# RidA and a Nanobody: Worked Problems in Interface Design

The target is the enamine deaminase RidA from Sphingobium sp. SCG-1.

Target sequence: MVVHGERLAAAGLTLPLSQAVEANGFVFVSGQLGFLEGRLVDGGIREQTQVAIDNIQAALCEHNLSLRDVVRVGIWLKSPHDFPVFNEVYAKHFGPRFPARATVVSDLMLEDAVVEIDAIAARPQ

Starting nanobody, numbered sequentially along the chain: QVQLVESGGALVQPGGSLRLSCAASGFISNIYLMRWYRQAPGKEREWVAGMFTLSGRTSYEDSVKGRFTISRDDARNTVYLQMNSLKPEDTAVYYCNVRSSSSYWGQGTQVTVSS

In silico complex, binder last:
Amino acid sequence: MVVHGERLAAAGLTLPLSQAVEANGFVFVSGQLGFLEGRLVDGGIREQTQVAIDNIQAALCEHNLSLRDVVRVGIWLKSPHDFPVFNEVYAKHFGPRFPARATVVSDLMLEDAVVEIDAIAARPQ
Amino acid sequence: QVQLVESGGALVQPGGSLRLSCAASGFISNIYLMRWYRQAPGKEREWVAGMFTLSGRTSYEDSVKGRFTISRDDARNTVYLQMNSLKPEDTAVYYCNVRSSSSYWGQGTQVTVSS
Repeated sequence: MVVHGERLAAAGLTLPLSQAVEANGFVFVSGQLGFLEGRLVDGGIREQTQVAIDNIQAALCEHNLSLRDVVRVGIWLKSPHDFPVFNEVYAKHFGPRFPARATVVSDLMLEDAVVEIDAIAARPQ
Repeated sequence: QVQLVESGGALVQPGGSLRLSCAASGFISNIYLMRWYRQAPGKEREWVAGMFTLSGRTSYEDSVKGRFTISRDDARNTVYLQMNSLKPEDTAVYYCNVRSSSSYWGQGTQVTVSS
């Protein structure tokens, strides 16, 4: 997380993952939560989805790509009841040419997380 | 080479207001984050405010919440910091920061709050 969170990485919280990895013209973005400044944002599915997408954009921008370059997303929702609101927020940022997508219901590694999103982007020629 | 240029720093009395501006000398692609930092004499540079470009979501350091507002001109990638109810402890050089695949910094603008 990059808005304020450069110090949070320095606080010794290290996970064995990269935010994004580029290989063979594709950028693979690790699953993003609604995590801002070291914590999950308040506001449930709507706010957590928005922040998770902000985090995907940040990872892609580090690789000189944008959300328009995303070809695949994976989505984990804590509850199927959140699916309509999730789609509302998601469609604002990924339409009208939507990437391939899988959406499933699953528990998440943080108790209060309600959504996780990963992405694969393809670098234009 | 693209440079950020801050302007608007001045000497003001406590309780006064200032608006800082930050403009880029050229195009920067894929900006995702716009921030303000400040550095008082003898202290480390500290984060003040930030904004995500996608959502427009803002965040603030606790001591400036309610007094400072970060904003932008969507058409020109210009960043502003509106500073109200200024206090002597706000005295610092203020730096604009823009993040893309690289981090871009301005040279700073001096804000002095003194009676």

Structures and effects alike are computed, not measured: each reported effect rests on how a structure prediction model rates the interface.

## 1. Mutant R35K, L54G

The baseline is the starting nanobody. In its CDR1, Arg35 forms a salt bridge with the target's Glu6 and a side-chain hydrogen bond to the backbone of the target's Val2. In CDR2, Leu54 packs against the target's Ile53, Gln57, Leu67 and His93. How would R35K together with L54G change the interaction with the target?

Prediction: They would weaken it greatly. The model no longer finds a dependable placement for the nanobody, so there are no new contacts to read. Lys35 keeps the positive charge, but Gly54 has no side chain to cover the target's Ile53 and Leu67, which may be the larger loss. The pair doesn't separate the two effects. The baseline stays.

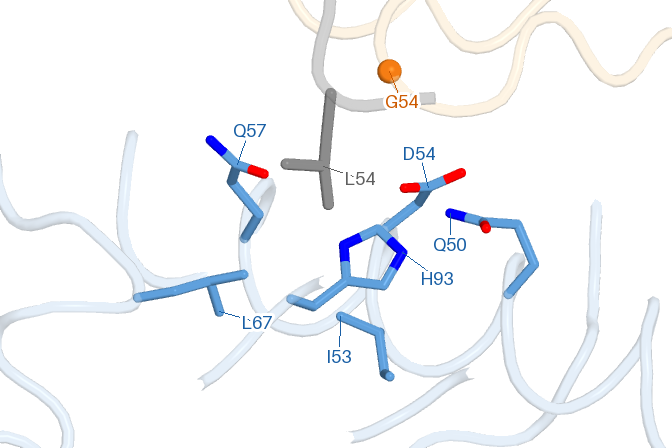
Close-up of L54G, with the old side chain in gray, the new residue in orange and the target's Gln50, Ile53, Asp54, Gln57, Leu67 and His93 in blue. The close-ups each come from a single predicted structure, whose polar contacts are dashed; the text goes by what most predictions agree on, which may be fewer bonds.

## 2. Mutant L54N, R99Y

Leu54 is again the CDR2 residue lying against the target's Ile53, Gln57, Leu67 and His93. Arg99, in CDR3, forms a salt bridge with the target's Glu62. If we make L54N and R99Y, do we lose affinity?

Prediction: Yes, affinity falls, and by a wide margin. Once more the model settles on no reliable pose. Asparagine is polar where leucine was greasy, and tyrosine carries no charge to pair with the target's Glu62; either change could plausibly hurt, and the mutant can't say which does. The baseline is unchanged.

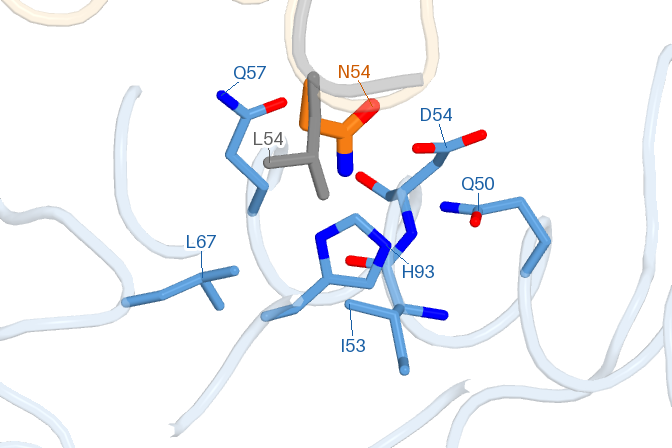
Close-up of L54N, laid onto the earlier design's pose, with the target's Gln50, Ile53, Asp54, Gln57, Leu67 and His93.

## 3. Mutant Y32G

Tyr32 sits in CDR1, where it packs against the target's Ala58, Cys61 and Glu62 and hydrogen-bonds to Glu62. The mutation removes that whole side chain. Is the Y32G variant worse at binding than the baseline?

Prediction: No, it's far better. Gly32 only grazes the target's Gln57, Ala58 and Cys61, but the nanobody shifts its pose. Binder Arg35 now also pairs with the target's Glu37, binder Tyr37 hydrogen-bonds to that same glutamate, and binder Leu33 reaches the target's Leu36. Some contacts of binder Arg57, Ser59 and Ser101 are lost in exchange. With a single mutation the credit is clear; the likely reason is that losing a bulky side chain frees the binder to settle differently. Y32G joins the baseline.

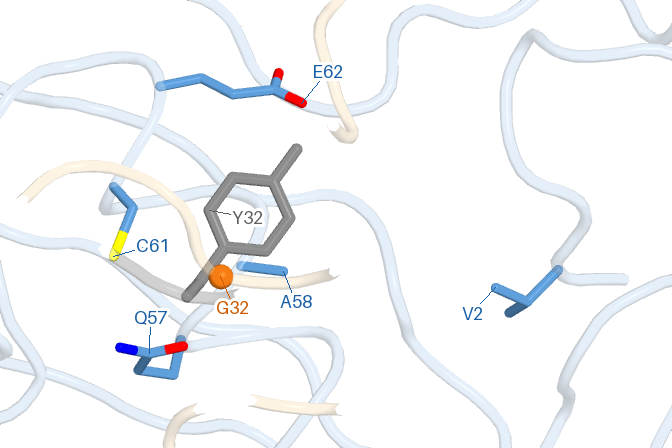
Close-up of Y32G, with the target's Val2, Gln57, Ala58, Cys61 and Glu62.

## 4. Mutant R57Y, S100G

In the new baseline, Arg57 of CDR2 forms a salt bridge with the target's Glu47 and packs on Val51. Ser100 of CDR3 makes a hydrogen bond from its backbone to the target's Glu62. Do R57Y and S100G, made together, help or hurt?

Prediction: They help, plainly. Tyr57 gives up the salt bridge but lies against the target's Leu36, Val41 and Val51, while Gly100 has only slight contact with Glu62. An aromatic ring probably suits this nonpolar patch better than a charged chain does, though the pair alone doesn't prove that R57Y is responsible. Both mutations are carried forward.

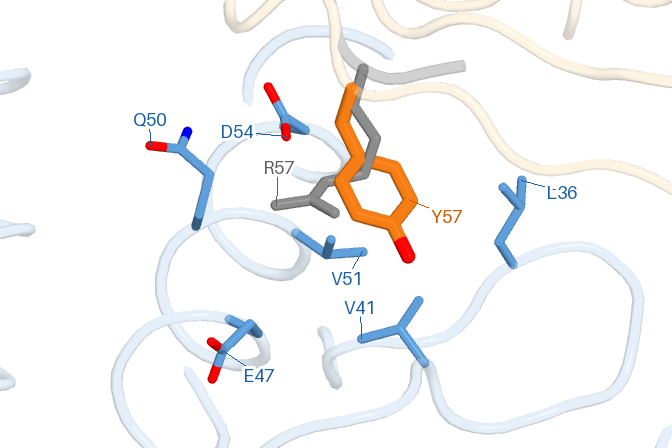
Close-up of R57Y, with the target's Leu36, Val41, Glu47, Gln50, Val51 and Asp54.

## 5. Mutant G32L, L33M, F52Y, T53N

Two of these mutations are in CDR1: Gly32 lies lightly near the target's Ala58 and Cys61, and Leu33 packs on Leu36. Two are in CDR2: Phe52 packs on the target's Leu36, Val51, Asp54 and Asn55, and Thr53 only brushes Gln57. How would the four together change the interaction with the target?

Prediction: They would weaken it greatly, leaving no trustworthy pose. One possible reason is that Leu32 puts bulk back where glycine had left room. Four changes at once leave the blame unassigned. The baseline stays.

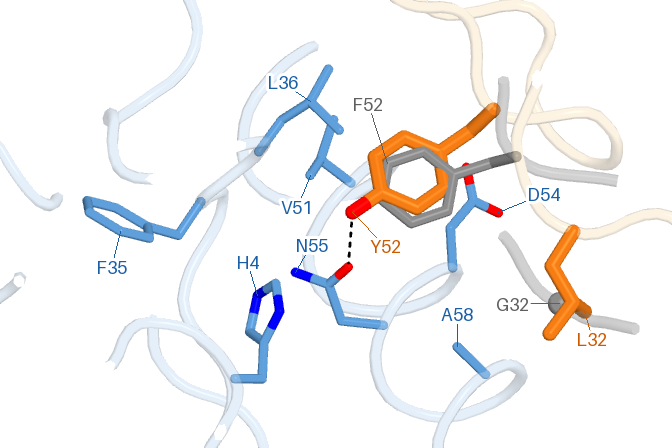
Close-up of F52Y and G32L, with the target's His4, Phe35, Leu36, Val51, Asp54, Asn55 and Ala58.

## 6. Mutant L33V, R35E, F52N, R99K

In CDR1, Leu33 packs on the target's Leu36 and Arg35 forms salt bridges with Glu6 and Glu37. In CDR2, Phe52 covers the target's Leu36, Val51, Asp54 and Asn55. In CDR3, Arg99 packs on Ala58 and pairs with Glu62. If we make all four mutations, do we lose affinity?

Prediction: Yes, a great deal, and the model can't place the binder with confidence. R35E is a likely contributor, since it sets a negative charge facing the target's two glutamates, but the mutant doesn't isolate it. The baseline is unchanged.

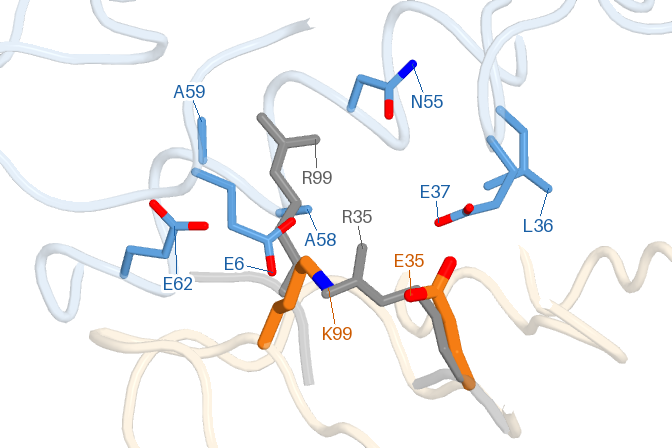
Close-up of R99K and R35E, laid onto the earlier design's pose, with the target's Glu6, Leu36, Glu37, Asn55, Ala58, Ala59 and Glu62.

## 7. Mutant T58A, S59N, R99K, S103E

Thr58 and Ser59 are in CDR2: the first has no steady contact with the target, and the second lightly touches the target's Leu36 and Arg39. In CDR3, Arg99 packs on the target's Ala58 and pairs with Glu62, while Ser103 touches nothing steadily. Is this variant worse at binding than the baseline?

Prediction: No, it's better. Lys99 keeps the salt bridge with the target's Glu62, as its positive charge would suggest. Ala58 and Asn59 make only slight contacts, and Glu103 none. Elsewhere, binder Trp47 gains the target's Arg39, Phe52 gains Ala58, and the backbones of binder Ser101 and target Cys61 hydrogen-bond; binder Leu33 and Tyr37 lose contacts. These shifts don't show which mutation matters. All four join the baseline.

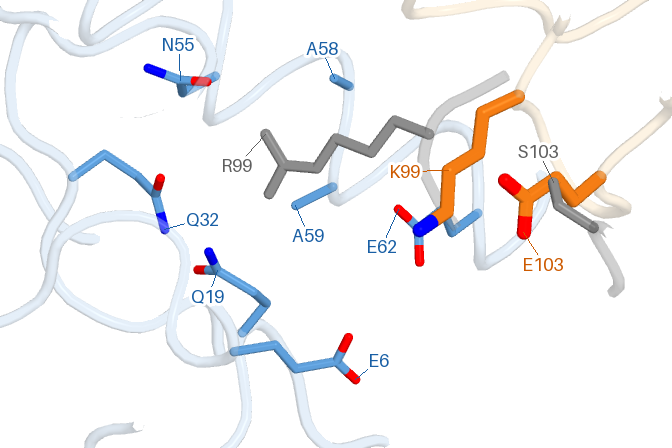
Close-up of R99K and S103E, with the target's Glu6, Gln19, Gln32, Asn55, Ala58, Ala59 and Glu62.

## 8. Mutant N30Q, L54A

Asn30 of CDR1 packs on the target's Cys61 and hydrogen-bonds to Asn64. Leu54 of CDR2 packs on the target's Ile53, Asp54, Gln57, Leu67 and His93. Do N30Q and L54A help or hurt?

Prediction: They hurt, badly. Gln30 still packs on the target's Cys61 and Asn64, and its side chain hydrogen-bonds to the backbone of Leu65. Ala54, however, keeps only faint contact with Asp54 and Gln57. Alanine is probably too short to fill leucine's place, which makes L54A the likelier culprit, though not a proven one. The baseline stays.

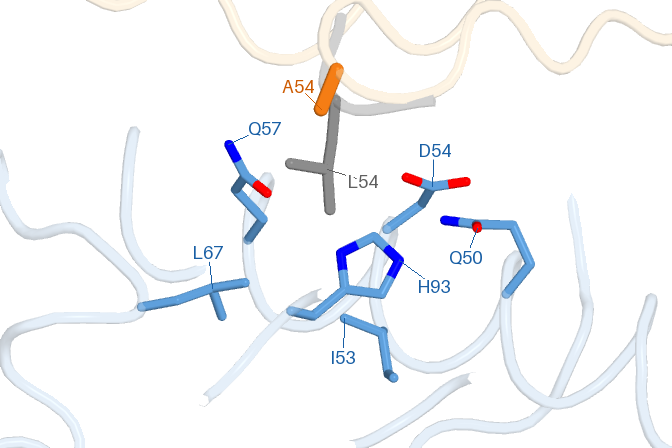
Close-up of L54A, with the target's Gln50, Ile53, Asp54, Gln57, Leu67 and His93.

## 9. Mutant G32Y, F52Y, Y57R, S101R

Two mutations restore starting residues: G32Y in CDR1, where glycine barely meets the target, and Y57R in CDR2, where tyrosine packs on the target's Leu36, Val41 and Val51. Phe52 packs on the target's Leu36, Asp54, Asn55 and Ala58. Ser101 of CDR3 hydrogen-bonds to Cys61 through its backbone and to Asn64 through its side chain. How would the set change the interaction with the target?

Prediction: It would weaken it greatly. Tyr32 regains its contacts with the target's Ala58, Cys61 and Glu62, and Arg57 its salt bridge with Glu47. Yet binder Arg35 loses Glu37, and Arg101 loses both of serine's hydrogen bonds. Perhaps the bulk of Tyr32 again disfavors the better pose, but the four effects are tangled. The baseline is unchanged.

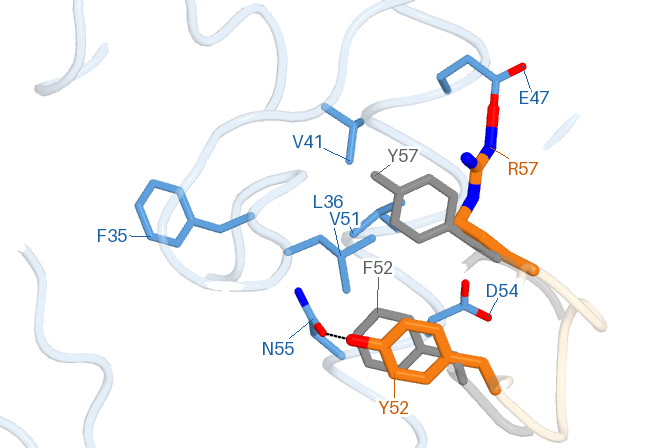
Close-up of F52Y and Y57R, with the target's Phe35, Leu36, Val41, Glu47, Val51, Asp54 and Asn55.

## 10. Mutant G32Y, L33P, G50S, S55G

Gly32 and Leu33 of CDR1, and Gly50 of CDR2, make only light contacts with the target. Ser55 of CDR2 does more: it packs on the target's Gln50 and hydrogen-bonds to Asp54 through both backbone and side chain. If we make these four mutations, do we lose affinity?

Prediction: Yes, heavily, and no dependable pose remains. Glycine can't supply the side-chain hydrogen bond that Ser55 gives the target's Asp54, which may be part of the cause. The other three changes could matter as much. The baseline stays.

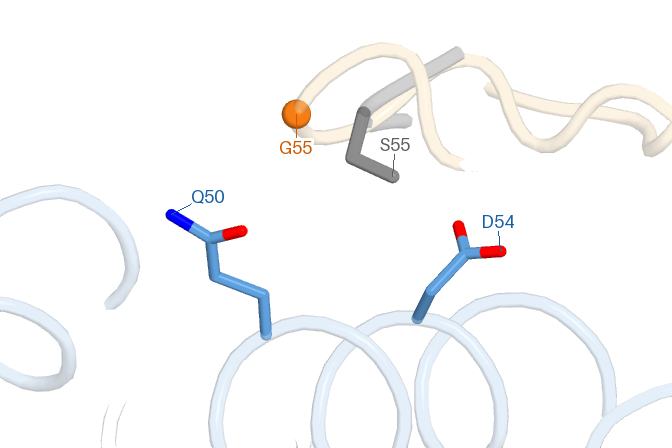
Close-up of S55G, with the target's Gln50 and Asp54.

## 11. Mutant R35P, L54V, S55R, S101D

Arg35 pairs with the target's Glu37. Leu54 fills the space by the target's Ile53, Asp54, Gln57, Leu67 and His93, next to Ser55 with its hydrogen bonds to Asp54. Ser101 bonds to the target's Cys61 and Asn64. Is this variant worse at binding than the baseline?

Prediction: Yes, far worse, with no pose the model trusts. R35P alone would remove the charge that pairs with the target's Glu37, a plausible part of the loss. Nothing here separates it from the other three. The baseline is unchanged.

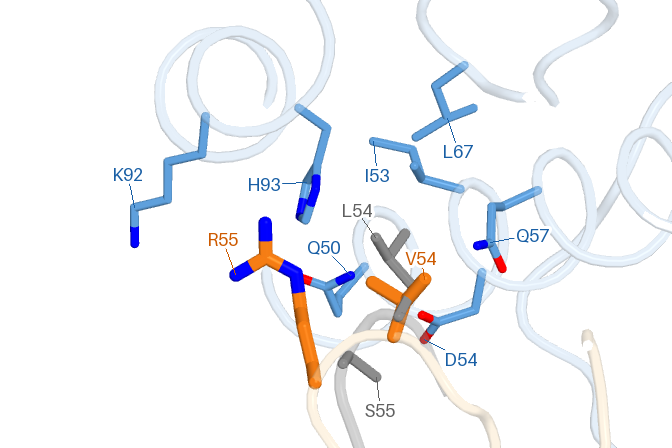
Close-up of L54V and S55R, laid onto the earlier design's pose, with the target's Gln50, Ile53, Asp54, Gln57, Leu67, Lys92 and His93.

## 12. Mutant T53V, L54F

Both positions are in CDR2. Thr53 just reaches the target's Gln57, while Leu54 packs on Ile53, Asp54, Gln57, Leu67 and His93. Do T53V and L54F help or hurt?

Prediction: They hurt, badly. Phe54 stays against the target's Gln57, Leu67 and His93 but loses Ile53 and Asp54, and the backbone hydrogen bond from binder Ser55 to Asp54 goes too. Val53 has no steady contact. Phenylalanine is nonpolar like leucine, so its larger size may be the trouble. The baseline stays.

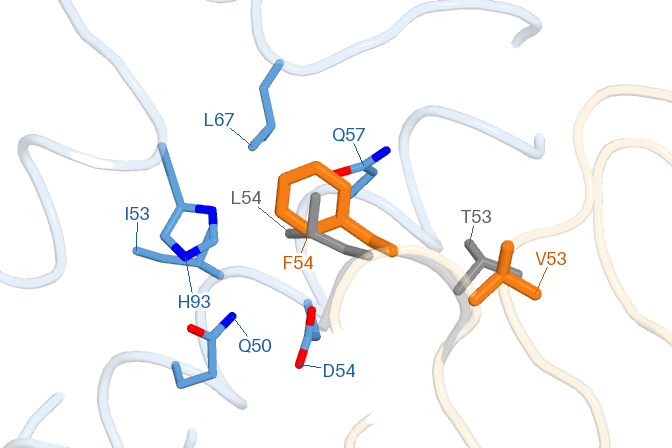
Close-up of L54F and T53V, with the target's Gln50, Ile53, Asp54, Gln57, Leu67 and His93.

## 13. Mutant F52Y, S101P

Phe52 of CDR2 packs on the target's Leu36, Asp54, Asn55 and Ala58. Ser101 of CDR3 hydrogen-bonds to Cys61 and Asn64. How would F52Y and S101P change the interaction with the target?

Prediction: They would weaken it. Tyr52 gains side-chain hydrogen bonds to the target's Asn55 and to the backbone of Phe35, but loses Ala58. Pro101 packs on Asn64 without either of serine's hydrogen bonds, a loss that may contribute. The pair leaves the shares open, and the baseline is unchanged.

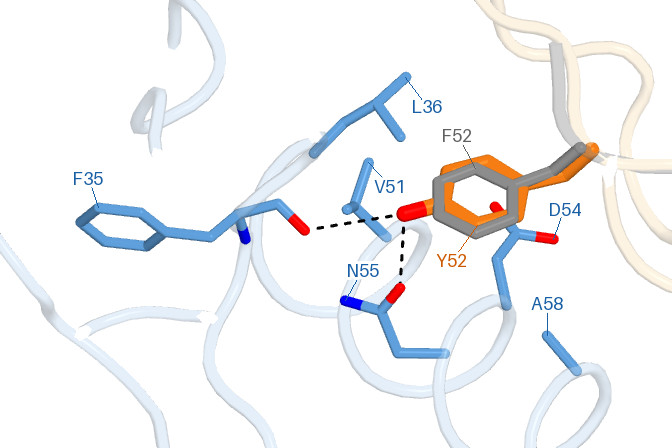
Close-up of F52Y in the mutant that also carries S101P, with the target's Phe35, Leu36, Val51, Asp54, Asn55 and Ala58.

## 14. Mutant S55H, A58I

Ser55 packs on the target's Gln50 and hydrogen-bonds twice to Asp54. Ala58, also in CDR2, lies lightly against Leu36. If we make S55H and A58I, do we lose affinity?

Prediction: Yes, severely, and the pose is no longer reliable. Both new side chains are much larger than the old ones, so crowding is a reasonable guess, but the mutant can't tell which one matters. The baseline stays.

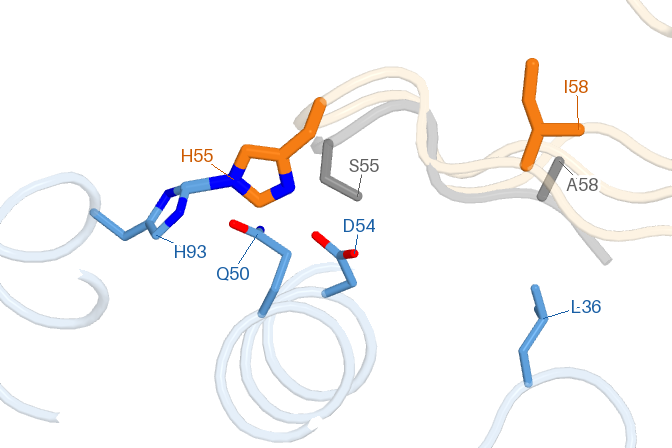
Close-up of S55H and A58I, with the target's Leu36, Gln50, Asp54 and His93.

## 15. Mutant G100S

Gly100 of CDR3 has slight contact with the target's Cys61 and Glu62. The mutation restores the starting serine. Is the G100S variant worse at binding than the baseline?

Prediction: No, they're comparable. Ser100 touches the same two residues just as lightly, and binder Asn59 gains packing on the target's Leu36. A small side chain at the edge of the contact probably changes little. This also hints that R57Y, not S100G, did most of the work in mutant 4. The baseline keeps Gly100.

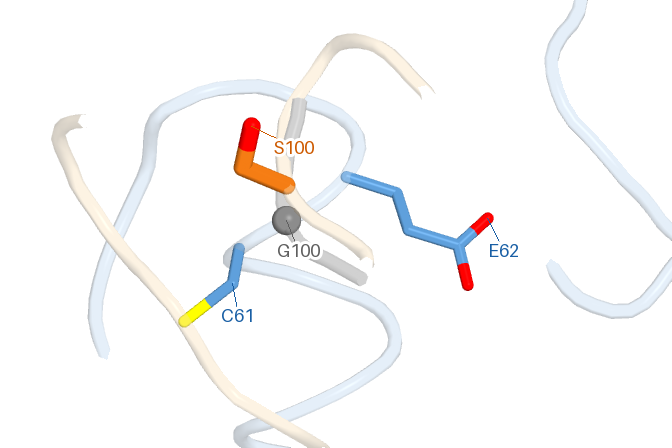
Close-up of G100S, with the target's Cys61 and Glu62.

## 16. Mutant F52Y

Here F52Y stands alone. Phe52 packs on the target's Leu36, Asp54, Asn55 and Ala58. Does adding a hydroxyl to its ring help or hurt?

Prediction: It hurts, plainly. Tyr52 forms the same new hydrogen bonds as in mutant 13, to the target's Asn55 and the backbone of Phe35, and binder Trp47 gains Leu36. The contacts therefore don't explain the loss, beyond the missing packing on Ala58. F52Y is enough by itself to weaken the predicted binding. The baseline is unchanged.

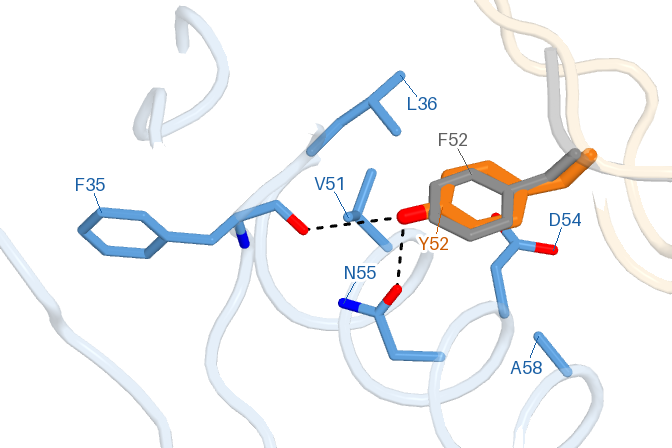
Close-up of F52Y as a single mutation, with the target's Phe35, Leu36, Val51, Asp54, Asn55 and Ala58.

## 17. Mutant F52A, L54I, Y57F, S101K

Three CDR2 residues change: Phe52, on the target's Leu36, Asp54, Asn55 and Ala58; Leu54, on Ile53, Asp54, Gln57, Leu67 and His93; and Tyr57, on Leu36, Val41 and Val51. In CDR3, Ser101 hydrogen-bonds to the target's Cys61 and Asn64. How would the four mutations change the interaction with the target?

Prediction: They would weaken it greatly, with no confident placement left. F52A strips away an aromatic ring that covers several target residues, which probably costs packing. The other three changes can't be cleared or blamed. The baseline stands.

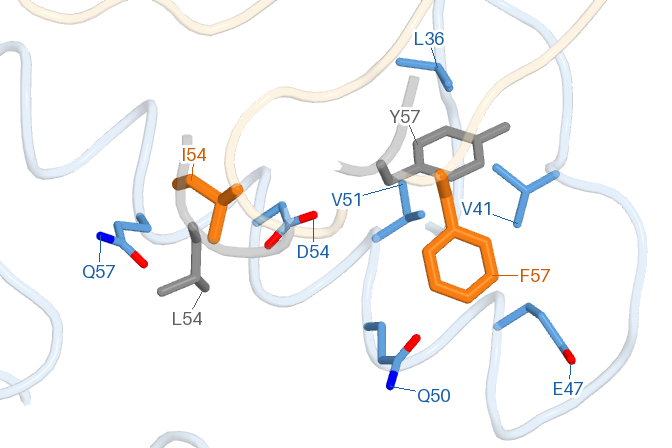
Close-up of L54I and Y57F, with the target's Leu36, Val41, Glu47, Gln50, Val51, Asp54 and Gln57.

## What this target wants from a binder

The best design is the baseline set by mutant 7. It carries Y32G, R57Y, S100G, T58A, S59N, R99K and S103E, and is predicted to bind far better than the starting nanobody.

Final sequence: QVQLVESGGALVQPGGSLRLSCAASGFISNIGLMRWYRQAPGKEREWVAGMFTLSGYANYEDSVKGRFTISRDDARNTVYLQMNSLKPEDTAVYYCNVKGSSEYWGQGTQVTVSS

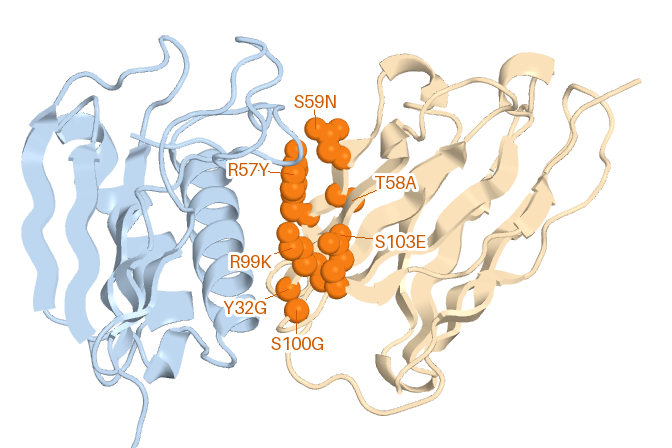
The whole final complex, with the target in pale blue, the binder in pale orange and the side chains that differ from the start as orange spheres.

The predictions favor a nonpolar center in CDR2. Position 54 wants leucine, set among the target's Ile53, Leu67 and His93: glycine, asparagine, alanine, valine, phenylalanine and isoleucine all appear in much weaker mutants, though never alone. Position 52 wants phenylalanine, since tyrosine by itself is worse. Position 57 seems to want tyrosine against the target's Leu36, Val41 and Val51. Beside them, a small serine at 55 suits the target's Asp54; glycine, arginine and histidine appear only in failing sets.

Around this center, charge matters. Arg35 faces the target's Glu37, and lysine, glutamate and proline there all come in poor combinations. Position 99 favors a positive side chain opposite the target's Glu62, and lysine serves well. Ser101 is best left alone, although its replacements were never tested singly.

Position 32 should stay small: removing tyrosine gives a large predicted gain, and mutants that restore bulk there fare badly. Position 100 tolerates glycine or serine. The broader lesson is that more contacts don't guarantee a better prediction: Gly32 touches less than Tyr32, and Phe52 forms fewer hydrogen bonds than Tyr52, yet both are favored.